Target, an enhanced intracellular survival protein domain-containing protein from a Chloroflexota bacterium (possibly a single domain of it): MSGAGGRHARIEVQDQGGGLFRVRIATGGEHTVRASPVVLSRVARPGELPAGTVERAFVFLLEREPPGSILRSFALEDIARYFPEFWTEMTTS

Starting design, a minibinder of 91 residues: QENYILSDEEFEELAKFVKDLTKENLSPSQRKELEKELRNMSLEDWKKIIFKKLPKLKDKFEKQTAGLSESGKKDIGIQYRFALSGYLRSQ

Modelled complex:
């Protein structure tokens, strides 16, 4: 991985239906995220697809933790337990 | 495999333990230096450093993870990291 040019790690999110999302980070690591429609609607931007919302949540996480310290499987709202600013940051940015 | 997510109550207890232990053992300047040092390391390196600096945290981790699979221990370790990171960021 080159450090030149300010590139961000790529985050791929696949909506698997039923509130399940598979998230793959380009530097390795695969995660399963559970996000109910209620939780998604709480933090979604206007017109944002659920996969896009989950992607933004991973941007938030990677700003704070390296990829290897993100849980393998978790509920989207669990992020706020660990990072209380999650709700505010996802809704104001 | 196994998914070991602490309950809200369990995580809050851990966070308080980590906060109290860190305040007892590290000065404010040491906490700031630690926050910077920890940002980009692997979980295993994080554990080596933190458990050396805070041996009582190691004791708690070993008790709490006794009998868990390696993936379960990793899940718990990540949450220990979250608790410390959360406290250090709040400083």
């Amino acid at each position: 991985m080159s450090g030149a040019g300010g590139r961000h790690a790529r985050i791929e999110v696949q909506d698997q239906g039923g509130g399940l999302f598979r998230v793959r980070i380009a530097t390795g690591g695969e995660h399963t995220v559970r996000a109910s429609p209620v939780v998604l609607s709480r933090v979604a931007r206007p017109g944002e697809l659920p996969a896009g919302t989950v992607e933004r949540a991973f941007v938030f996480l990677l700003e704070r933790e390296p990829p290897g310290s993100i849980l393998r499987s978790f509920a989207l709202e669990d992020i706020a337990r660990y990072f209380p600013e999650f709700w505010t940051e996802m809704t104001t940015s | 495999q196994e998914n070991y997510i602490l309950s809200d109550e369990e995580f809050e207890e851990l966070a308080k333990f980590v906060k109290d232990l860190t305040k007892e053992n590290l000065s404010p300047s040491q906490r700031k230096e630690l926050e910077k040092e920890l940002r980009n390391m692997s979980l295993e390196d994080w554990k080596k450093i933190i458990f050396k600096k805070l041996p009582k945290l190691k004791d708690k981790f070993e008790k709490q993870t006794a009998g868990l699979s390696e993936s379960g221990k990793k899940d718990i370790g990540i949450q220990y990291r979250f608790a410390l990171s959360g406290y250090l960021r709040s400083q």

The site on the target centres on a loop running from Glu65 to Arg72, followed by Ser73 and Phe74 in a strand. Helices contribute Leu61, Glu63 and Arg64, along with Asp78, Arg81, Tyr82 and Glu85, while Phe83 lies in a loop. The starting binder meets this mixed polar and nonpolar surface with its N-terminal loop, helix 1 and helix 5. All structures and outcomes described here are computed predictions, and none comes from an experiment. Each variant is made from the running best, initially the starting design, and compared with it.

## Variant 1: Ile5Lys

Ile5, in the binder's N-terminal loop, packs against the target's Leu71. In the Ile5Lys variant, predicted recognition of the target is far poorer, and the substitution is dropped. No reliable binding arrangement emerges, so the new contacts are unknown. Lysine puts a flexible, charged side chain where a branched hydrocarbon met a leucine, and probably makes a poor partner for that nonpolar patch.

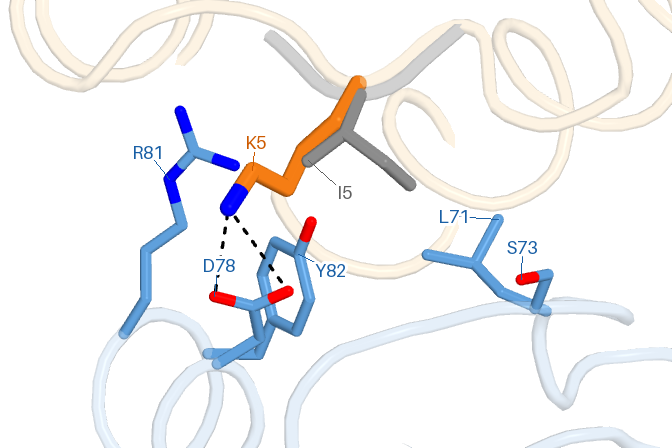
Ile5Lys near the target's Leu71, Asp78 and Tyr82, with the old side chain in gray, the new one in orange and target residues in blue. Throughout, dashed lines are the polar contacts of just the one model drawn; the description keeps to bonds found in a majority of the models.

## Variant 2: Arg89Tyr

The binder's Arg89, in helix 5, only grazes the target's Glu65 and Phe83. The computed verdict on Arg89Tyr is a probable severe impairment, and arginine stays. The variant cannot be placed on the target with confidence. Such light contacts do not explain so large an effect, although losing a positive charge near the target's glutamates may contribute.

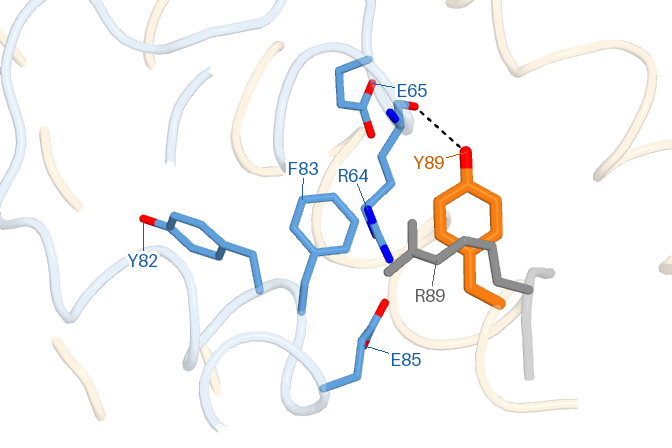
Arg89Tyr with the target's Arg64, Glu65, Phe83 and Glu85.

## Variant 3: Gln1Ser

Gln1, the binder's first residue, brushes the target's Arg72. Assuming the binder acquires Gln1Ser, the complex is expected to be about as stable as before. Serine makes no lasting contact with the target, which suggests that the glutamine side chain contributes little. The running best is unchanged.

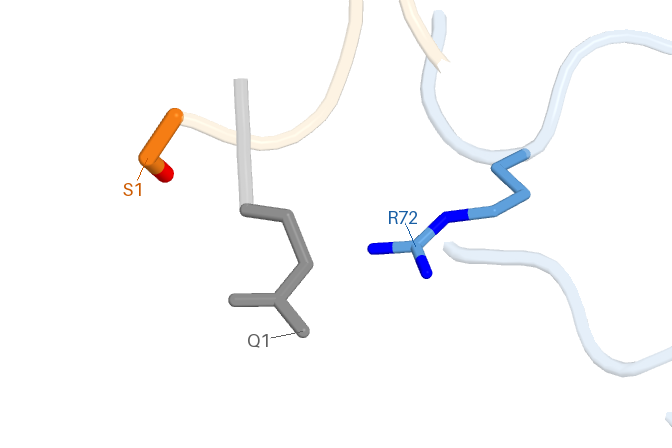
Gln1Ser beside the target's Arg72.

## Variant 4: Leu6Trp/Phe11Tyr/Asp75Gln

The binder's Leu6, in the N-terminal loop, hydrogen-bonds through its backbone to the target's Arg81. Phe11 in helix 1 packs against the target's Arg81 and Tyr82, and Asp75 in helix 5 forms a salt bridge with the target's Arg72. Variant Leu6Trp/Phe11Tyr/Asp75Gln behaves in the model as a badly compromised binder and is set aside.

No dependable complex is obtained. Neutral glutamine cannot keep the salt bridge, and the larger rings may crowd the target's Arg81, but the three effects cannot be separated.

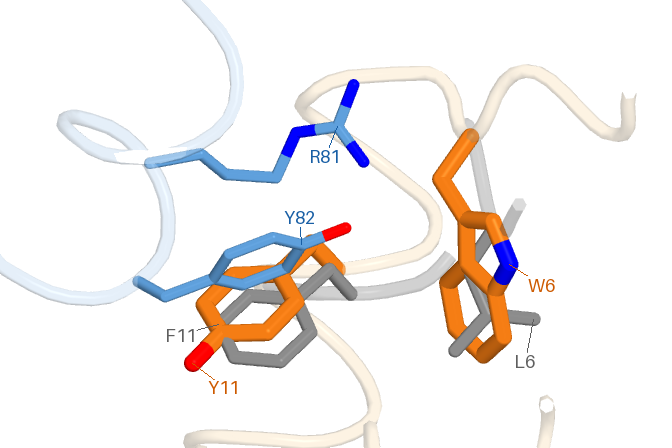
Phe11Tyr and Leu6Trp, laid onto the earlier design's pose, with the target's Arg81 and Tyr82.

## Variant 5: Leu6Met/Arg39Lys/Arg81Trp

The binder's Leu6 makes the backbone bond just described, and Arg39 in helix 2 lightly touches the target's Pro66. The binder's own Arg81, in helix 5, forms a salt bridge with the target's Glu65, lies against Pro66 and Ser69, and hydrogen-bonds to Ser69. Under Leu6Met/Arg39Lys/Arg81Trp, the interface is predicted to become much weaker, and the set is discarded.

The binder's position becomes uncertain. Arg81Trp is the natural suspect, since an indole cannot pair its charge with glutamate as arginine does, but it is not tested alone.

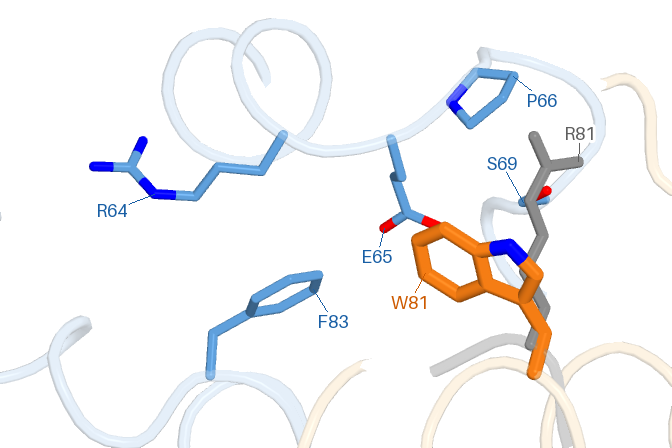
Arg81Trp with the target's Glu65, Pro66 and Ser69.

## Variant 6: Asn3Thr/Asp75Glu/Ile78Val

Asn3, in the binder's N-terminal loop, rests on the target's Ser73. In helix 5, Asp75 pairs with the target's Arg72, and Ile78 packs against its Ser69 and Leu71. With Asn3Thr/Asp75Glu/Ile78Val, the modelled binder appears to bind far less tightly, so the starting design stands.

There is no trustworthy structure to inspect. Glutamate lengthens the acidic side chain and valine shortens the nonpolar one, either of which could spoil the fit against the target's loop. No single substitution can be blamed.

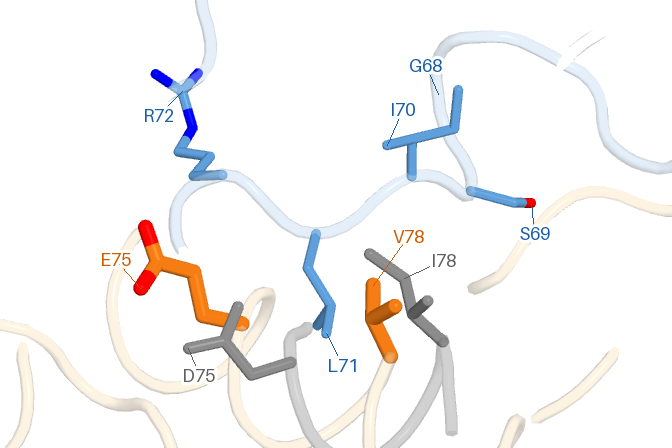
Ile78Val and Asp75Glu with the target's Ser69, Leu71 and Arg72.

## Variant 7: Arg89Leu

The binder's Arg89, with its marginal contacts to the target's Glu65 and Phe83, is now exchanged for an aliphatic residue. In the Arg89Leu variant, computed recognition is far poorer, and arginine is retained. Again no convincing complex forms. Leucine and tyrosine differ in shape but both remove the charge, which hints that electrostatics matters more here than direct packing.

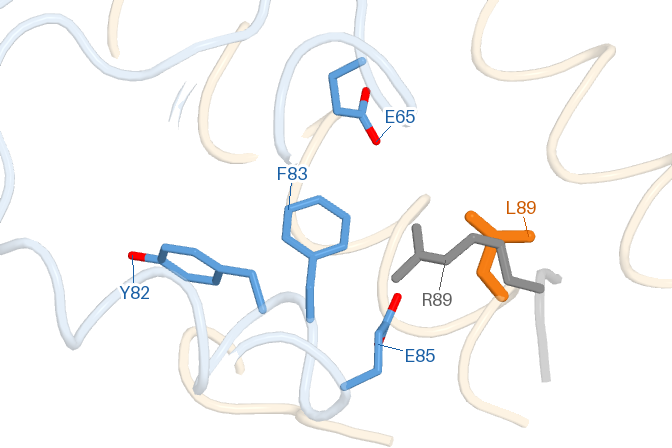
Arg89Leu, laid onto the earlier design's pose, with the target's Glu65, Phe83 and Glu85.

## Variant 8: Asn3Asp

The binder's Asn3 lies against the target's Ser73, next to Arg72 in sequence. For Asn3Asp, the prediction is a probable wash, and the substitution is not adopted. Aspartate rests on Ser73 much as asparagine does and forms no salt bridge. The similar shape seems to preserve the contact, while the added charge brings no evident benefit.

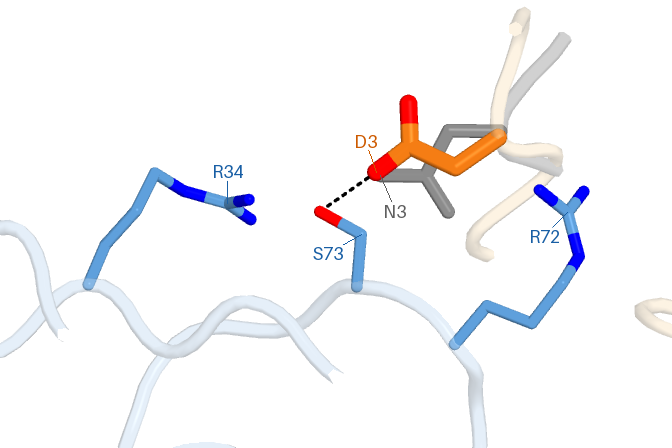
Asn3Asp with the target's Arg34, Arg72 and Ser73.

## Variant 9: Asn3Thr/Arg39Lys/Gly72Asn

The binder's Asn3 touches the target's Ser73, Arg39 skims its Pro66, and Gly72 in helix 5 has no persistent contact. Assuming the binder acquires Asn3Thr/Arg39Lys/Gly72Asn, the complex is expected to be more stable. This variant becomes the running best.

Thr3 packs against the target's Leu71 and hydrogen-bonds to the backbone of Ser73. Lys39 just reaches the target's Glu63, and Asn72 makes no steady contact. Elsewhere, the binder's Gln1 gains a backbone hydrogen bond to the target's Arg72 and Ala83 meets the target's Tyr82, while the binder's Phe82 leaves Leu71. Threonine has the most direct new contacts, but this comparison alone cannot assign the credit.

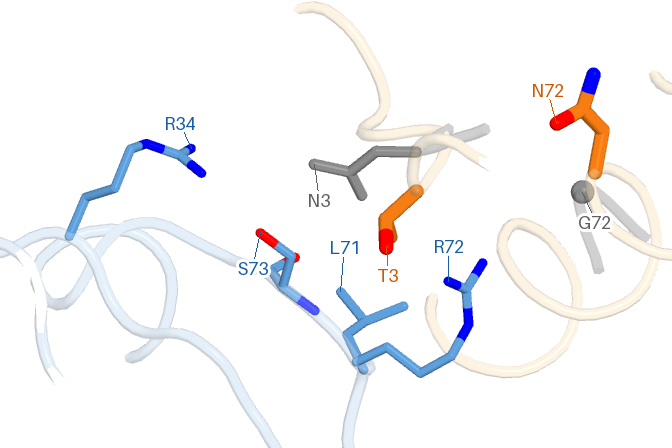
Asn3Thr and Gly72Asn with the target's Leu71, Arg72 and Ser73.

## Variant 10: Thr3Asn

This reversion removes the binder's Thr3, which touches the target's Leu71 and bonds to its Ser73 backbone, while keeping Lys39 and Asn72. Variant Thr3Asn is predicted to behave as a compromised binder, so threonine stays.

Asparagine also bonds to the Ser73 backbone, but loses Leu71. The binder's Gln1 and Ala83 give up their new contacts, Glu2 takes over the backbone bond to the target's Arg72, and Phe82 returns to Leu71. Threonine therefore contributes in its own right, perhaps because a short hydroxyl side chain seats the loop better than an amide.

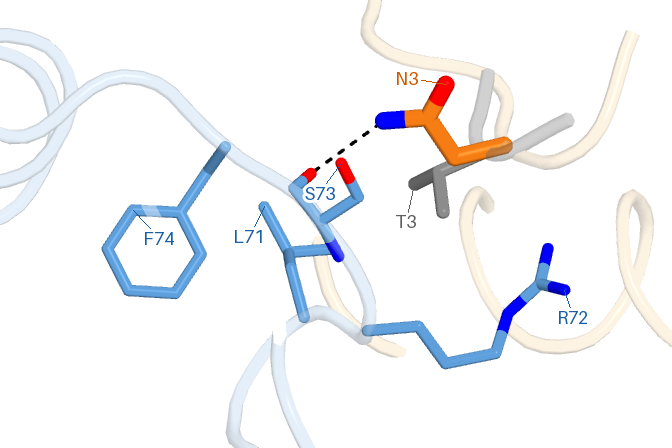
Thr3Asn with the target's Leu71, Arg72, Ser73 and Phe74.

## Variant 11: Ile5Met/Leu6Met/Met41Leu

In the running best, Ile5 sits loosely among the target's Leu71, Ser73, Phe74, Asp78 and Arg81. The binder's Leu6 keeps its backbone bond to that arginine, and Met41, in a loop, grazes the target's Pro66. Under Ile5Met/Leu6Met/Met41Leu, the computed interface becomes weaker, and none of the three is kept.

Met5 packs against the target's Asp78 and Tyr82, while Met6 and Leu41 reproduce the old contacts. The binder's Phe82 regains Leu71, but Gln1 loses the target's Arg72 and Ala83 its Tyr82. The longer residue at position 5 may shift the loop, though its role is not isolated.

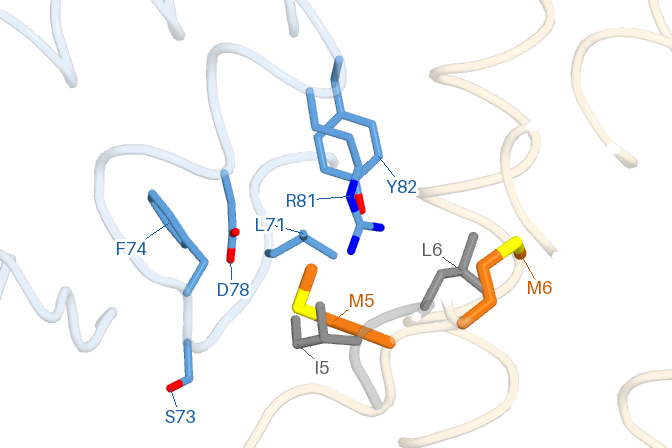
Ile5Met and Leu6Met with the target's Leu71, Asp78, Arg81 and Tyr82.

## Variant 12: Phe11His

The binder's Phe11, in helix 1, lies against the target's Arg81 and Tyr82. With Phe11His, the binder appears in the model to bind more tightly, and this becomes the running best.

Histidine keeps both partners. In helix 5, the binder's Phe82 now reaches the target's Leu61, and Ser85 packs against the target's Phe83. A smaller, more polar ring may suit the arginine and tyrosine while letting helix 5 settle closer.

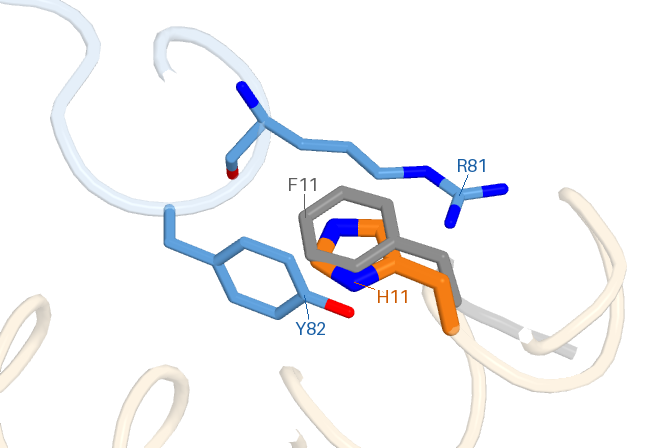
Phe11His with the target's Arg81 and Tyr82.

## Variant 13: Phe82His

The binder's Phe82, in helix 5, nestles among the target's Leu61, Glu65, Ser69, Tyr82 and Phe83. In the Phe82His variant, predicted recognition is far poorer, and the substitution is rejected.

His82 hydrogen-bonds to the target's Glu65 and Ser69 backbone and still touches Tyr82, but no longer reaches Leu61 or Phe83. The binder's Arg81 and Ser85 lose their polar links to Glu65, and Gln79 loses its packing on Tyr82, although His11 gains hydrogen bonds to the target's Arg81 and Tyr82. The small polar ring probably underfills a largely nonpolar pocket and competes for Glu65. The new hydrogen bonds evidently do not compensate.

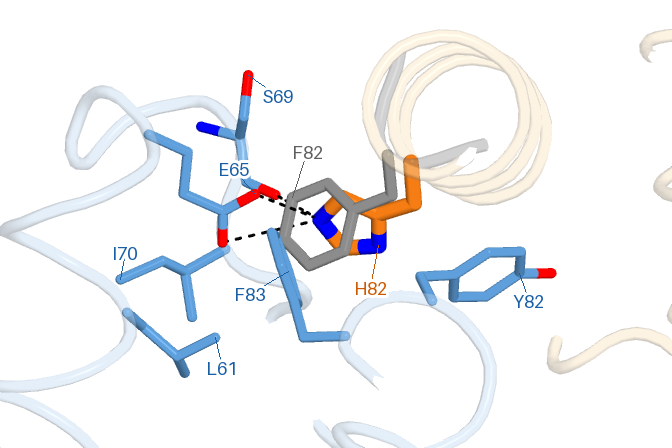
Phe82His with the target's Leu61, Glu65, Ser69, Tyr82 and Phe83.

## Variant 14: Arg81Tyr

The binder's Arg81 pairs with the target's Glu65, packs along Pro66 and Ser69, and hydrogen-bonds to Ser69. Arg81Tyr is computed to be a probable severe impairment, and arginine remains. No credible binding arrangement is found. This single substitution supports the suspicion raised by Arg81Trp: an uncharged ring seems unable to replace arginine's combination of reach, charge and hydrogen bonding.

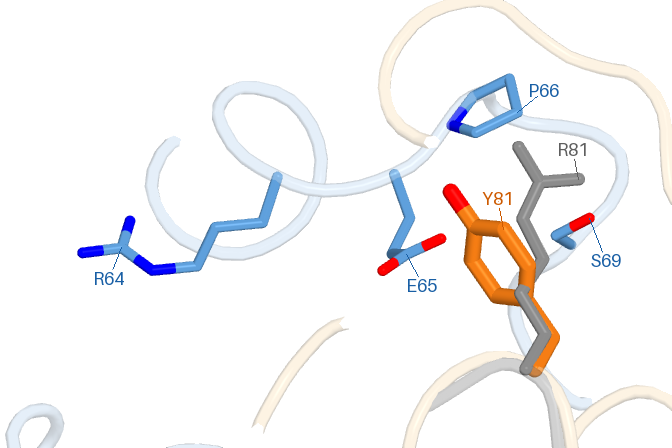
Arg81Tyr, laid onto the earlier design's pose, with the target's Glu65, Pro66 and Ser69.

## Variant 15: Phe82Trp

The binder's Phe82 still occupies the pocket lined by the target's Leu61, Glu65, Ser69, Tyr82 and Phe83. Assuming the binder acquires Phe82Trp, the complex is expected to be more stable. The variant becomes the running best.

Tryptophan keeps the packing on Leu61, Glu65, Tyr82 and Phe83, extends to Ile70 and Leu71, and hydrogen-bonds to the Ser69 backbone. The binder's Gln79 gains a hydrogen bond to the target's Tyr82, Arg81 adds packing on Glu65, and Thr3 on Ser73. Histidine also bonded to the Ser69 backbone, so the indole's advantage probably lies in making that bond while filling the pocket.

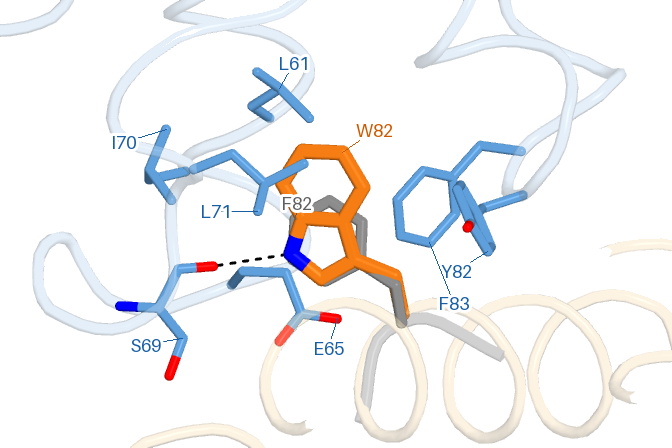
Phe82Trp with the target's Leu61, Ser69, Ile70, Leu71, Tyr82 and Phe83.

## Variant 16: Thr3Ser

The binder's Thr3 now packs against the target's Ser73 and hydrogen-bonds to its backbone. Variant Thr3Ser behaves in the prediction as roughly equivalent to the running best, and threonine is kept. Serine preserves both interactions and also bonds to the backbone of the target's Arg72. In this setting, the short hydroxyl side chain seems to matter more than threonine's methyl group.

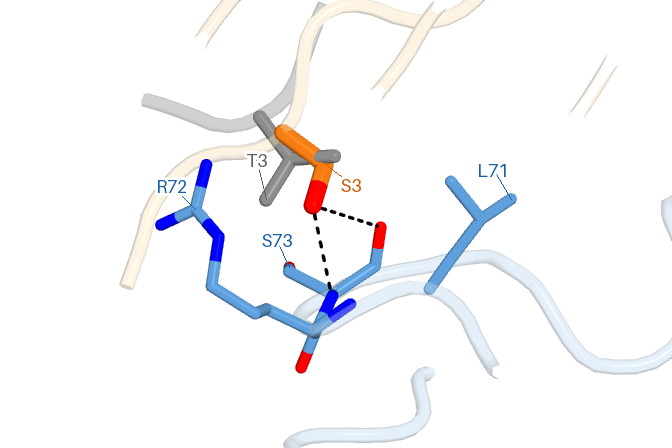
Thr3Ser with the target's Leu71, Arg72 and Ser73.

## The resulting design

The overall best is variant 15, which carries Asn3Thr/Phe11His/Arg39Lys/Gly72Asn/Phe82Trp. It is predicted to bind far better than the starting design, with a confidently modelled interface.

Final sequence: QETYILSDEEHEELAKFVKDLTKENLSPSQRKELEKELKNMSLEDWKKIIFKKLPKLKDKFEKQTAGLSESNKKDIGIQYRWALSGYLRSQ

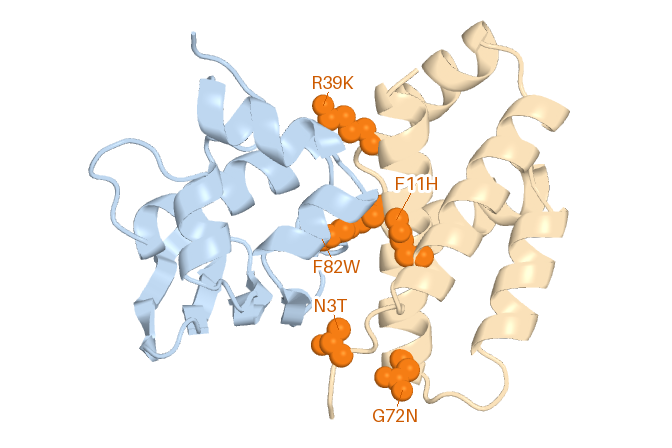
The whole final complex, with the target in pale blue, the binder in pale orange and side chains that differ from the start as orange spheres.

## What the target wants from a binder

The predictions favor an interface built on helix 5. Binder position 82 calls for a large aromatic side chain, with tryptophan preferred to phenylalanine and histidine strongly disfavored. Position 81 calls for arginine, facing the target's Glu65 and Ser69. Arginine is also favored at 89, where the final model shows a salt bridge to the target's Glu85 despite the nearby like charge of Arg64. The binder's Asp75 pairs with the target's Arg72, Ile78 and Gln79 cover Leu71, and Ser85 bonds to Glu65. None of these supporting residues is varied alone.

Toward the N-terminus, the models favor threonine or serine at binder position 3, against the target's Ser73 backbone, and isoleucine at 5. Histidine is preferred to phenylalanine at 11, where it joins Asp8 and the backbone of Leu6 and Ser7 in engaging the target's Arg81. Position 1 tolerates serine, and the separate value of Lys39 and Asn72 is unknown. The changes to avoid, on these predictions, are lysine at 5, a small polar ring at 82, and aromatic or aliphatic replacements of the kinds tried for the arginines at 81 and 89.